Editing a minibinder against a CRM domain-containing protein

The target was a CRM domain-containing protein from Pseudomonadota.

Target sequence: MLDAKHRQALRGQAHALKPVVIIGAHGITDGVLAELEVAIHAHELVKVRLPQVSHDERDAMIKTLSTASHADVVGHIGRVLILYRPRPAAAPKR

Starting binder: SRAELEARAAKLRRLLRIARRKLRESERDFRRGKDPEQSRKFIRDYRRFIREPERELRAVERRLAQ

In silico complex, binder last:
Amino acid sequence: MLDAKHRQALRGQAHALKPVVIIGAHGITDGVLAELEVAIHAHELVKVRLPQVSHDERDAMIKTLSTASHADVVGHIGRVLILYRPRPAAAPKR
Amino acid sequence: SRAELEARAAKLRRLLRIARRKLRESERDFRRGKDPEQSRKFIRDYRRFIREPERELRAVERRLAQ
């Protein structure tokens, strides 16, 4: 459900955010995934700071994080990944 | 089953433990003037997040007590 205009808006919103999940030298641990679940559920739009690794390793980490969190990849800026998972919307009454 | 209810309760307690820690951190940052706009947003987000897991955990605990 993430068209180009929505993706651009999310990138703009993410610009002022600070990373709330930081992945260190130990990589993607169960603790990191639990932290990510809380963060994405609470904020819907989050930044994750990735470690300095090869391009291929970074791409693999992005796929793992996106798959595990069931979030859309909005993009990344250097080592900062932007993920989006909206909470299910309750039908508004009016 | 009882085993499924206990596993669910453990998961909810873990999520709540993380969220409550993050809420306390955000409240501290706000009091210290550190990133006040983001701190205020995070406080609001974590308070909202916590409500549903707390409600579900109480329901699960009630069923476990039967």

All structures, and all effects of edits on binding, were computed rather than measured.

Round 1 applied Y46H/F49M to helix 2 of the starting binder, the first baseline. Y46 lay against target V38, A42 and H43 and hydrogen-bonded to H43, while F49 rested on target H41. The pair was predicted to weaken binding greatly. No reliable bound arrangement emerged, which suggested that at least one of these large rings helped seat the helix.

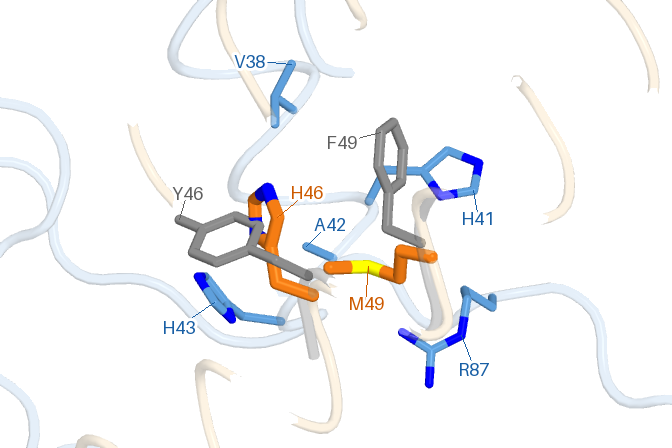
Y46H/F49M overlaid on the earlier design's pose near target V38, H41, A42 and H43, with old side chains gray, new ones orange and target residues blue. In every panel, a dashed line is a polar contact in that particular model; a bond that most other predictions lack is treated as absent in the text.

Round 2 made R14K/R21Q in helix 1. R14 grazed target D30, G31 and A34, and R21 formed a salt bridge with target E35. Predicted binding was essentially unchanged, and the baseline stayed. K14 settled on target A34, while Q21 had no lasting contact. The lost bridge seemed dispensable, perhaps because binder K22 also paired with E35.

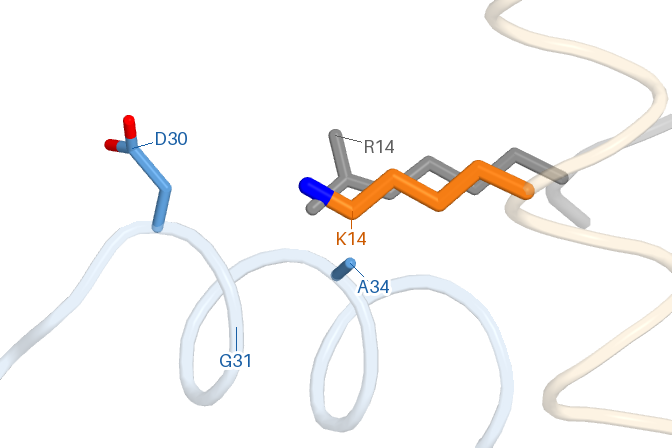
R14K beside target D30, G31 and A34.

Round 3 tried I18H/D35E. I18, in helix 1, sat against target A34, E35 and V38, and D35, in the binder's loop, brushed target K18. The variant came out far behind in the prediction and could not be placed with confidence. A polar imidazole probably suited the alanine and valine surface poorly, though the loop edit was not tested separately.

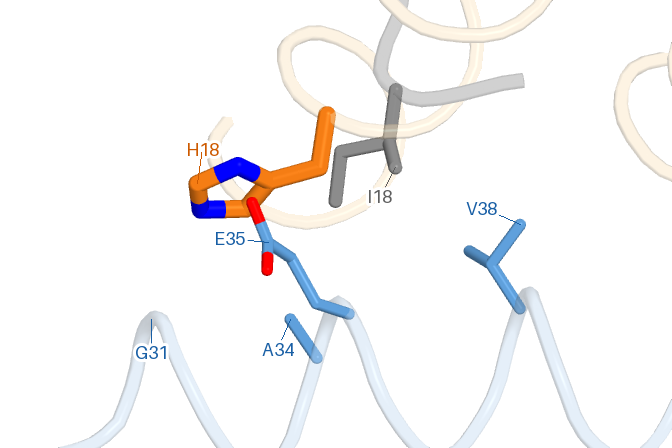
I18H among target G31, A34, E35 and V38.

Round 4 introduced F42Y/F49A in helix 2, where F42 touched target V20 and H43 and F49 touched target H41. These edits were predicted to strengthen binding and became part of the baseline. Y42 kept the same partners, and A49 met target A42. Binder R48 gained a hydrogen bond to the backbone of A42, and binder L15 reached target A34. A smaller residue at 49 may have let the helix settle closer, but neither edit could be credited alone.

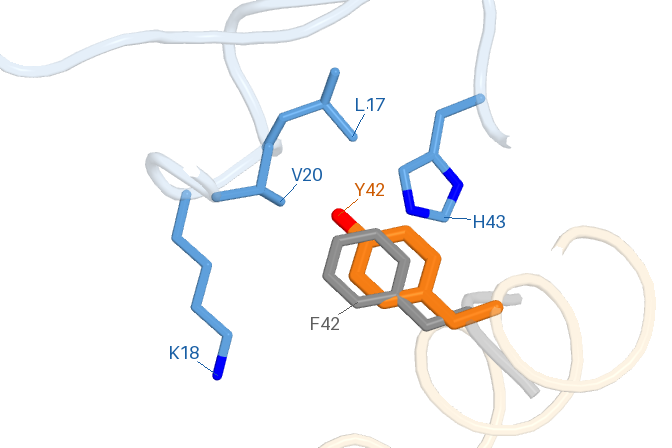
F42Y with target L17, K18, V20 and H43.

Round 5 tested R14W/I18A. R14 now rested on target A34, and I18 spanned target A34, E35 and V38. The change was computed to be highly unfavorable. W14 still touched A34, but A18 reached only V38, and binder R48 lost its hydrogen bond to the target backbone. Alanine was probably too short to cover the patch, and tryptophan a turn away did not compensate.

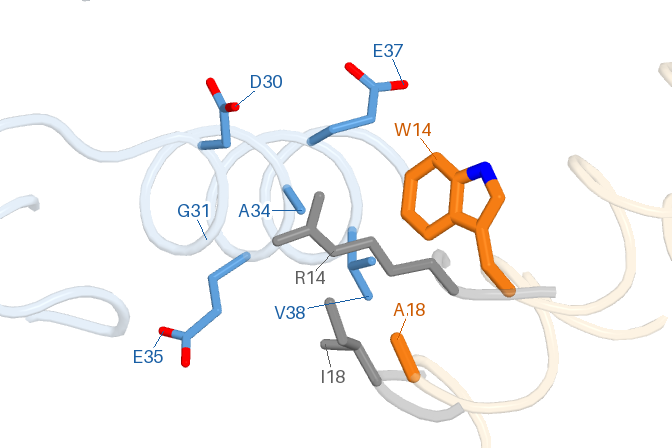
R14W/I18A facing target A34, E35, V38 and their neighbors.

Round 6 combined Y42F/Y46M. Y42 contacted target V20 and H43, while Y46 covered target V38, A42 and H43 and hydrogen-bonded to that histidine. The edits were predicted to destabilize the complex severely, leaving no dependable pose. Because phenylalanine at 42 had been tolerated in the starting binder, suspicion fell on M46, which offered neither a ring nor a hydroxyl.

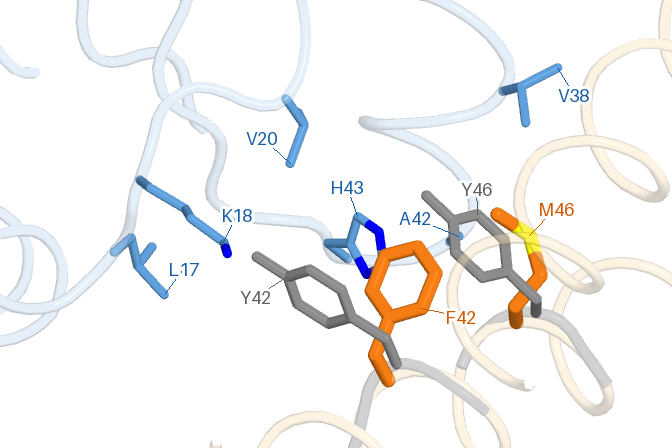
Y42F/Y46M overlaid on the earlier design's pose near target V20, V38, A42 and H43.

Round 7 made R14Y/D45L. R14 touched target A34, and D45, in helix 2, lay against target A42 and H43 with a hydrogen bond to H43. In the prediction this pair fell far behind the baseline. Its position on the target was uncertain. Leucine's side chain cannot make aspartate's hydrogen bond, a plausible cause, although the tyrosine at 14 may also have contributed.

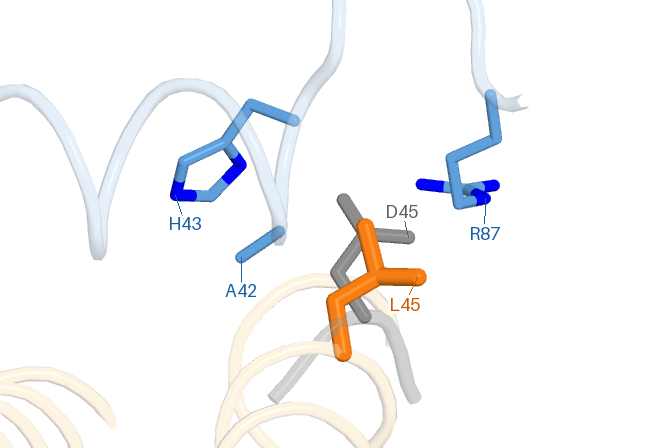
D45L near target A42, H43 and R87.

Round 8 brought R14E/I18M to helix 1. Both old residues touched target A34, and I18 also met target E35 and V38. Binding was predicted to weaken sharply. M18 kept all three partners, but E14 made no steady contact, binder L15 came away from A34 and V38, and binder R21 lost its bridge to E35. Repulsion between E14 and this acidic target helix may have displaced the binder, or flexible methionine may have supported it less well than isoleucine.

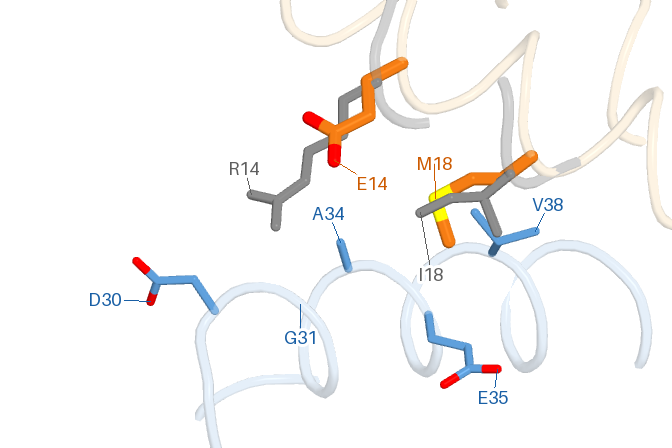
R14E/I18M opposite target D30, G31, A34, E35 and V38.

Round 9 tried K11Q/L15Y, also in helix 1. K11 had no regular partner, whereas L15 lay on target A34, E37 and V38. The variant came out ahead in the prediction and became the baseline. Q11 stayed clear of the target, while Y15 pressed against target V38 and H41 and hydrogen-bonded to H41. Tyrosine's longer reach and hydroxyl offered a likely explanation, though its effect was not isolated.

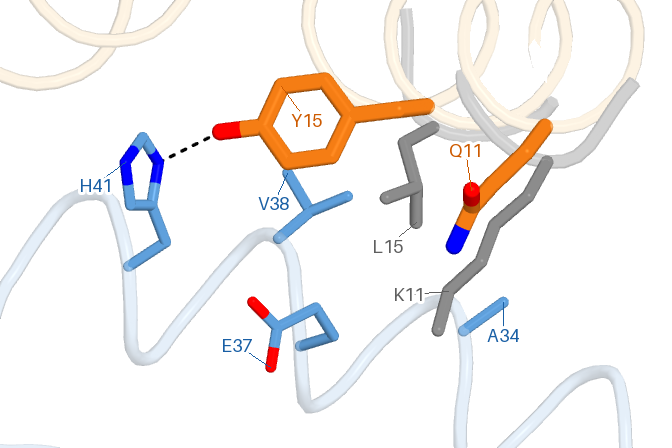
K11Q/L15Y with target A34, E37, V38 and H41.

Round 10 tested R40A/Y42W in helix 2. R40 made no lasting target contact, and Y42 sat on target V20 and H43. The prediction was about level with the baseline, which was kept. A40 remained out of contact, and W42 added target K18 to the existing partners. The site appeared to have room for a larger ring, with no net benefit in this pairing.

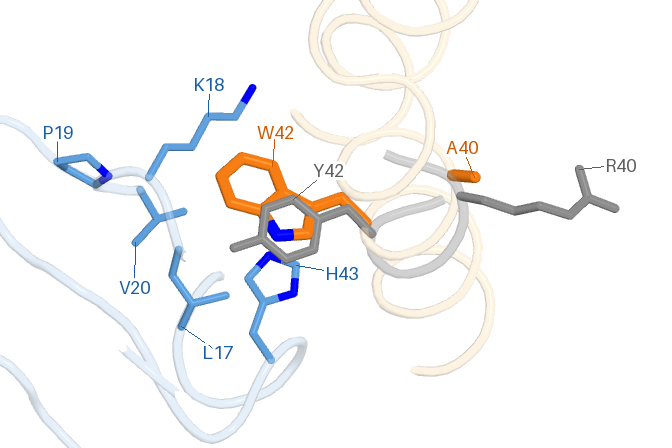
R40A/Y42W with target K18, P19, V20 and H43.

Round 11 paired Y15V with K41Y. Y15 contacted target V38 and H41, hydrogen-bonding to the latter, and K41, in helix 2, only skimmed target H43. The combination was computed to be strongly unfavorable, and no trustworthy pose was found. Valine is short and a poor helix former, so it may have failed to span the gap that leucine and tyrosine had filled. Harm from binder Y41 could not be excluded.

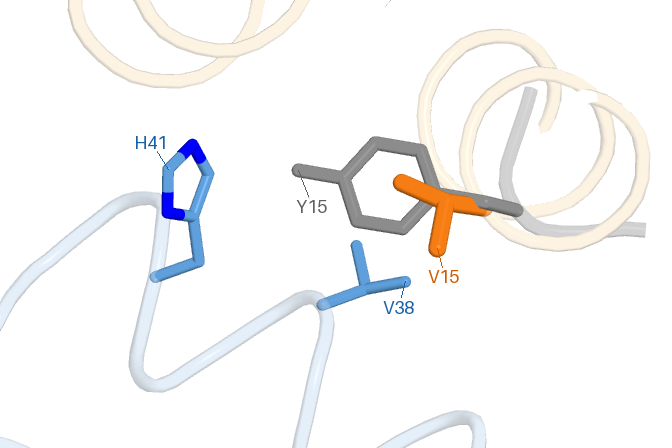
Y15V beside target V38 and H41.

Round 12 made Y42W/R55A. Y42 touched target V20 and H43, while R55, farther along helix 2, had no steady partner. The edits were predicted to leave binding much as it was and were not carried forward. W42 again reached target K18, as did binder Q38, and A55 stayed off the target. Extra contact with K18 did not seem enough to matter.

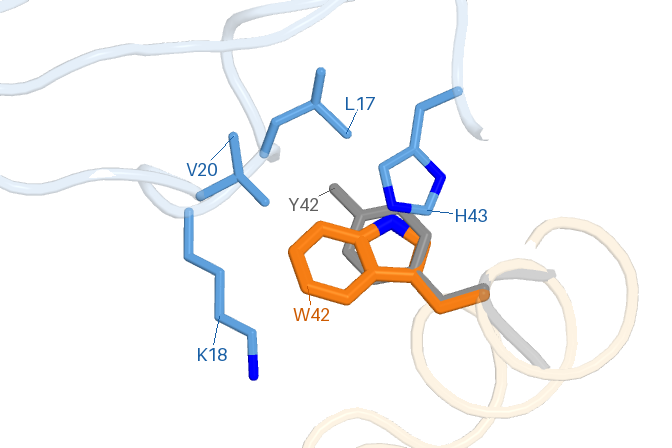
Y42W near target L17, K18, V20 and H43.

Round 13 tried Y42W/P53H. Y42 rested on target V20 and H43, and P53, within helix 2, made no consistent contact. This pair was predicted to stabilize the complex and was adopted as the baseline. W42 held the same partners, and H53 lay against target H41. Binder E52 gained a hydrogen bond to H41 and a salt bridge to target R87, while binder Y15 gave up H41 and picked up target A34. Since Y42W had twice appeared in neutral pairs, P53H was the likelier contributor. Proline disrupts a helix's backbone hydrogen bonding, so replacing it may have brought this stretch into position.

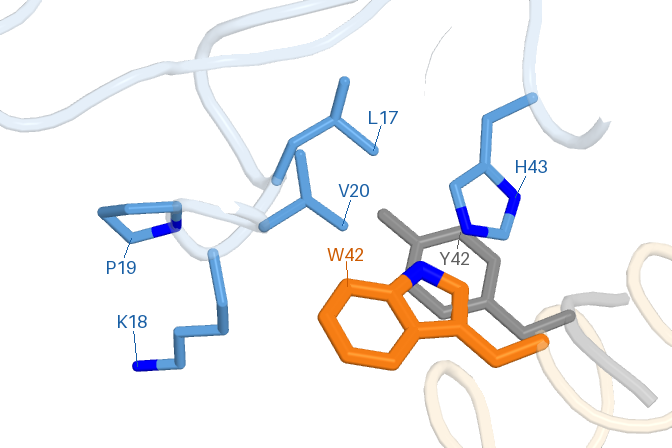
Y42W among target L17, K18, P19, V20 and H43.

Round 14 introduced R21V/R48M. R21 bridged to target E35, and R48 lay against target R87 despite their shared positive charge. The variant came out behind in the prediction. V21 lost touch with the target, while M48 stayed on R87. Any relief of repulsion was apparently outweighed. The bridge had been expendable in round 2, so valine's low helix propensity or the loss of arginine at 48 may have mattered, but the contacts did not settle it.

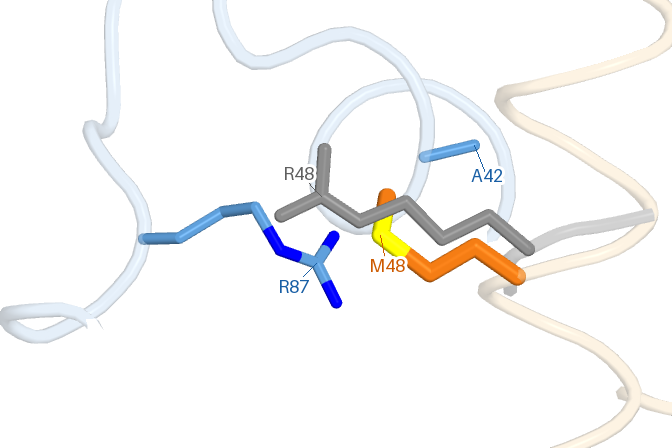
R48M beside target A42 and R87.

Round 15 tested A49F/H53T. A49 touched target A42, and H53 touched target H41. The change was computed to be roughly neutral, so the baseline stood. T53 had no stable contact, but F49 covered target V38 and H41, and binder K22 gained a hydrogen bond to the backbone of target V20. One ring may have substituted for another against H41.

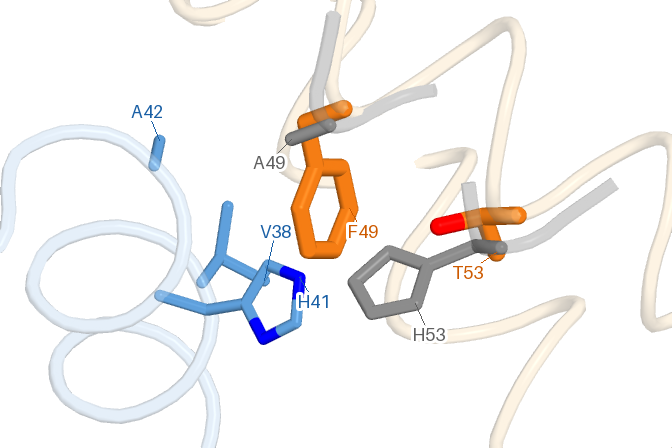
A49F/H53T with target V38, H41 and A42.

Round 16 made Y15E/A19P in helix 1. Y15 lay across target A34, E37 and V38, and A19 lightly touched V38. The edits were predicted to destabilize the complex greatly. P19 sat against V38, but E15 only grazed it, and binder R14 lost target A34. A carboxylate near target E37 and a proline inside the helix were both plausible causes.

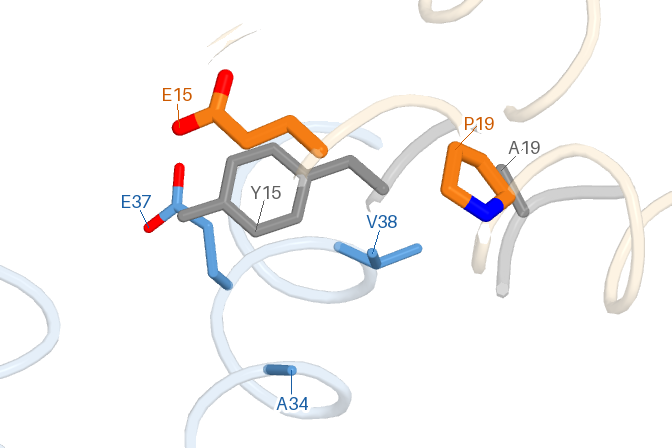
Y15E/A19P facing target A34, E37 and V38.

Round 17 tried W42H/A49N. W42 contacted target V20 and H43, and A49 contacted target A42. Predicted binding weakened by a wide margin. Binder H42 kept H43 but lost V20. N49 touched target H41 and A42 and hydrogen-bonded to H41 and the backbone of target V38, and binder Y46 regained V38. The new polar bonds may not have repaid the cost of burying asparagine and giving up the hydrophobic contact with V20.

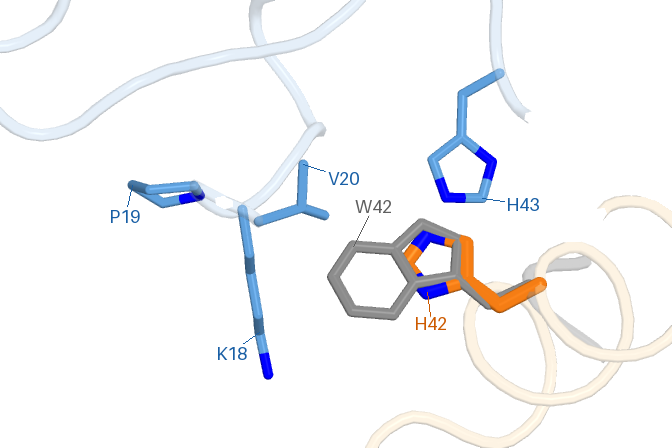
W42H near target K18, P19, V20 and H43.

The best design was that of round 13, which carried K11Q/L15Y/F42W/F49A/P53H and came out far ahead of the starting binder in the prediction.

Final binder: SRAELEARAAQLRRYLRIARRKLRESERDFRRGKDPEQSRKWIRDYRRAIREHERELRAVERRLAQ

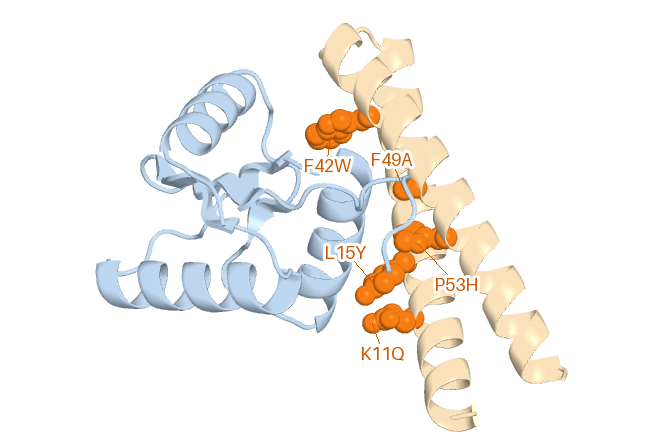
The whole final complex, with the target pale blue, the binder pale orange and side chains that differ from the start as orange spheres.

The predictions favored a binder whose first helix covered target A34 and V38 with substantial, mostly nonpolar side chains: isoleucine at 18 and tyrosine at 15, where leucine also served. Binder R21 and K22 paired with target E35, although glutamine was tolerated at 21. On the second helix, they favored phenylalanine, tyrosine or tryptophan at 42 against target V20 and H43, with binder D45 and Y46 both hydrogen-bonding to H43. Farther along, they favored a helix without proline at 53, binder E52 reaching target H41 and R87, and a ring against H41, from either H53 alongside a small A49 or F49 alongside T53.

The changes to avoid, by these predictions, were short or acidic residues at 15, histidine at 42, replacement of I18, D45 or Y46, negative charge facing the target's acidic helix, and proline within a binder helix. Each warning rested on paired edits, so the blame on any single residue remained an inference.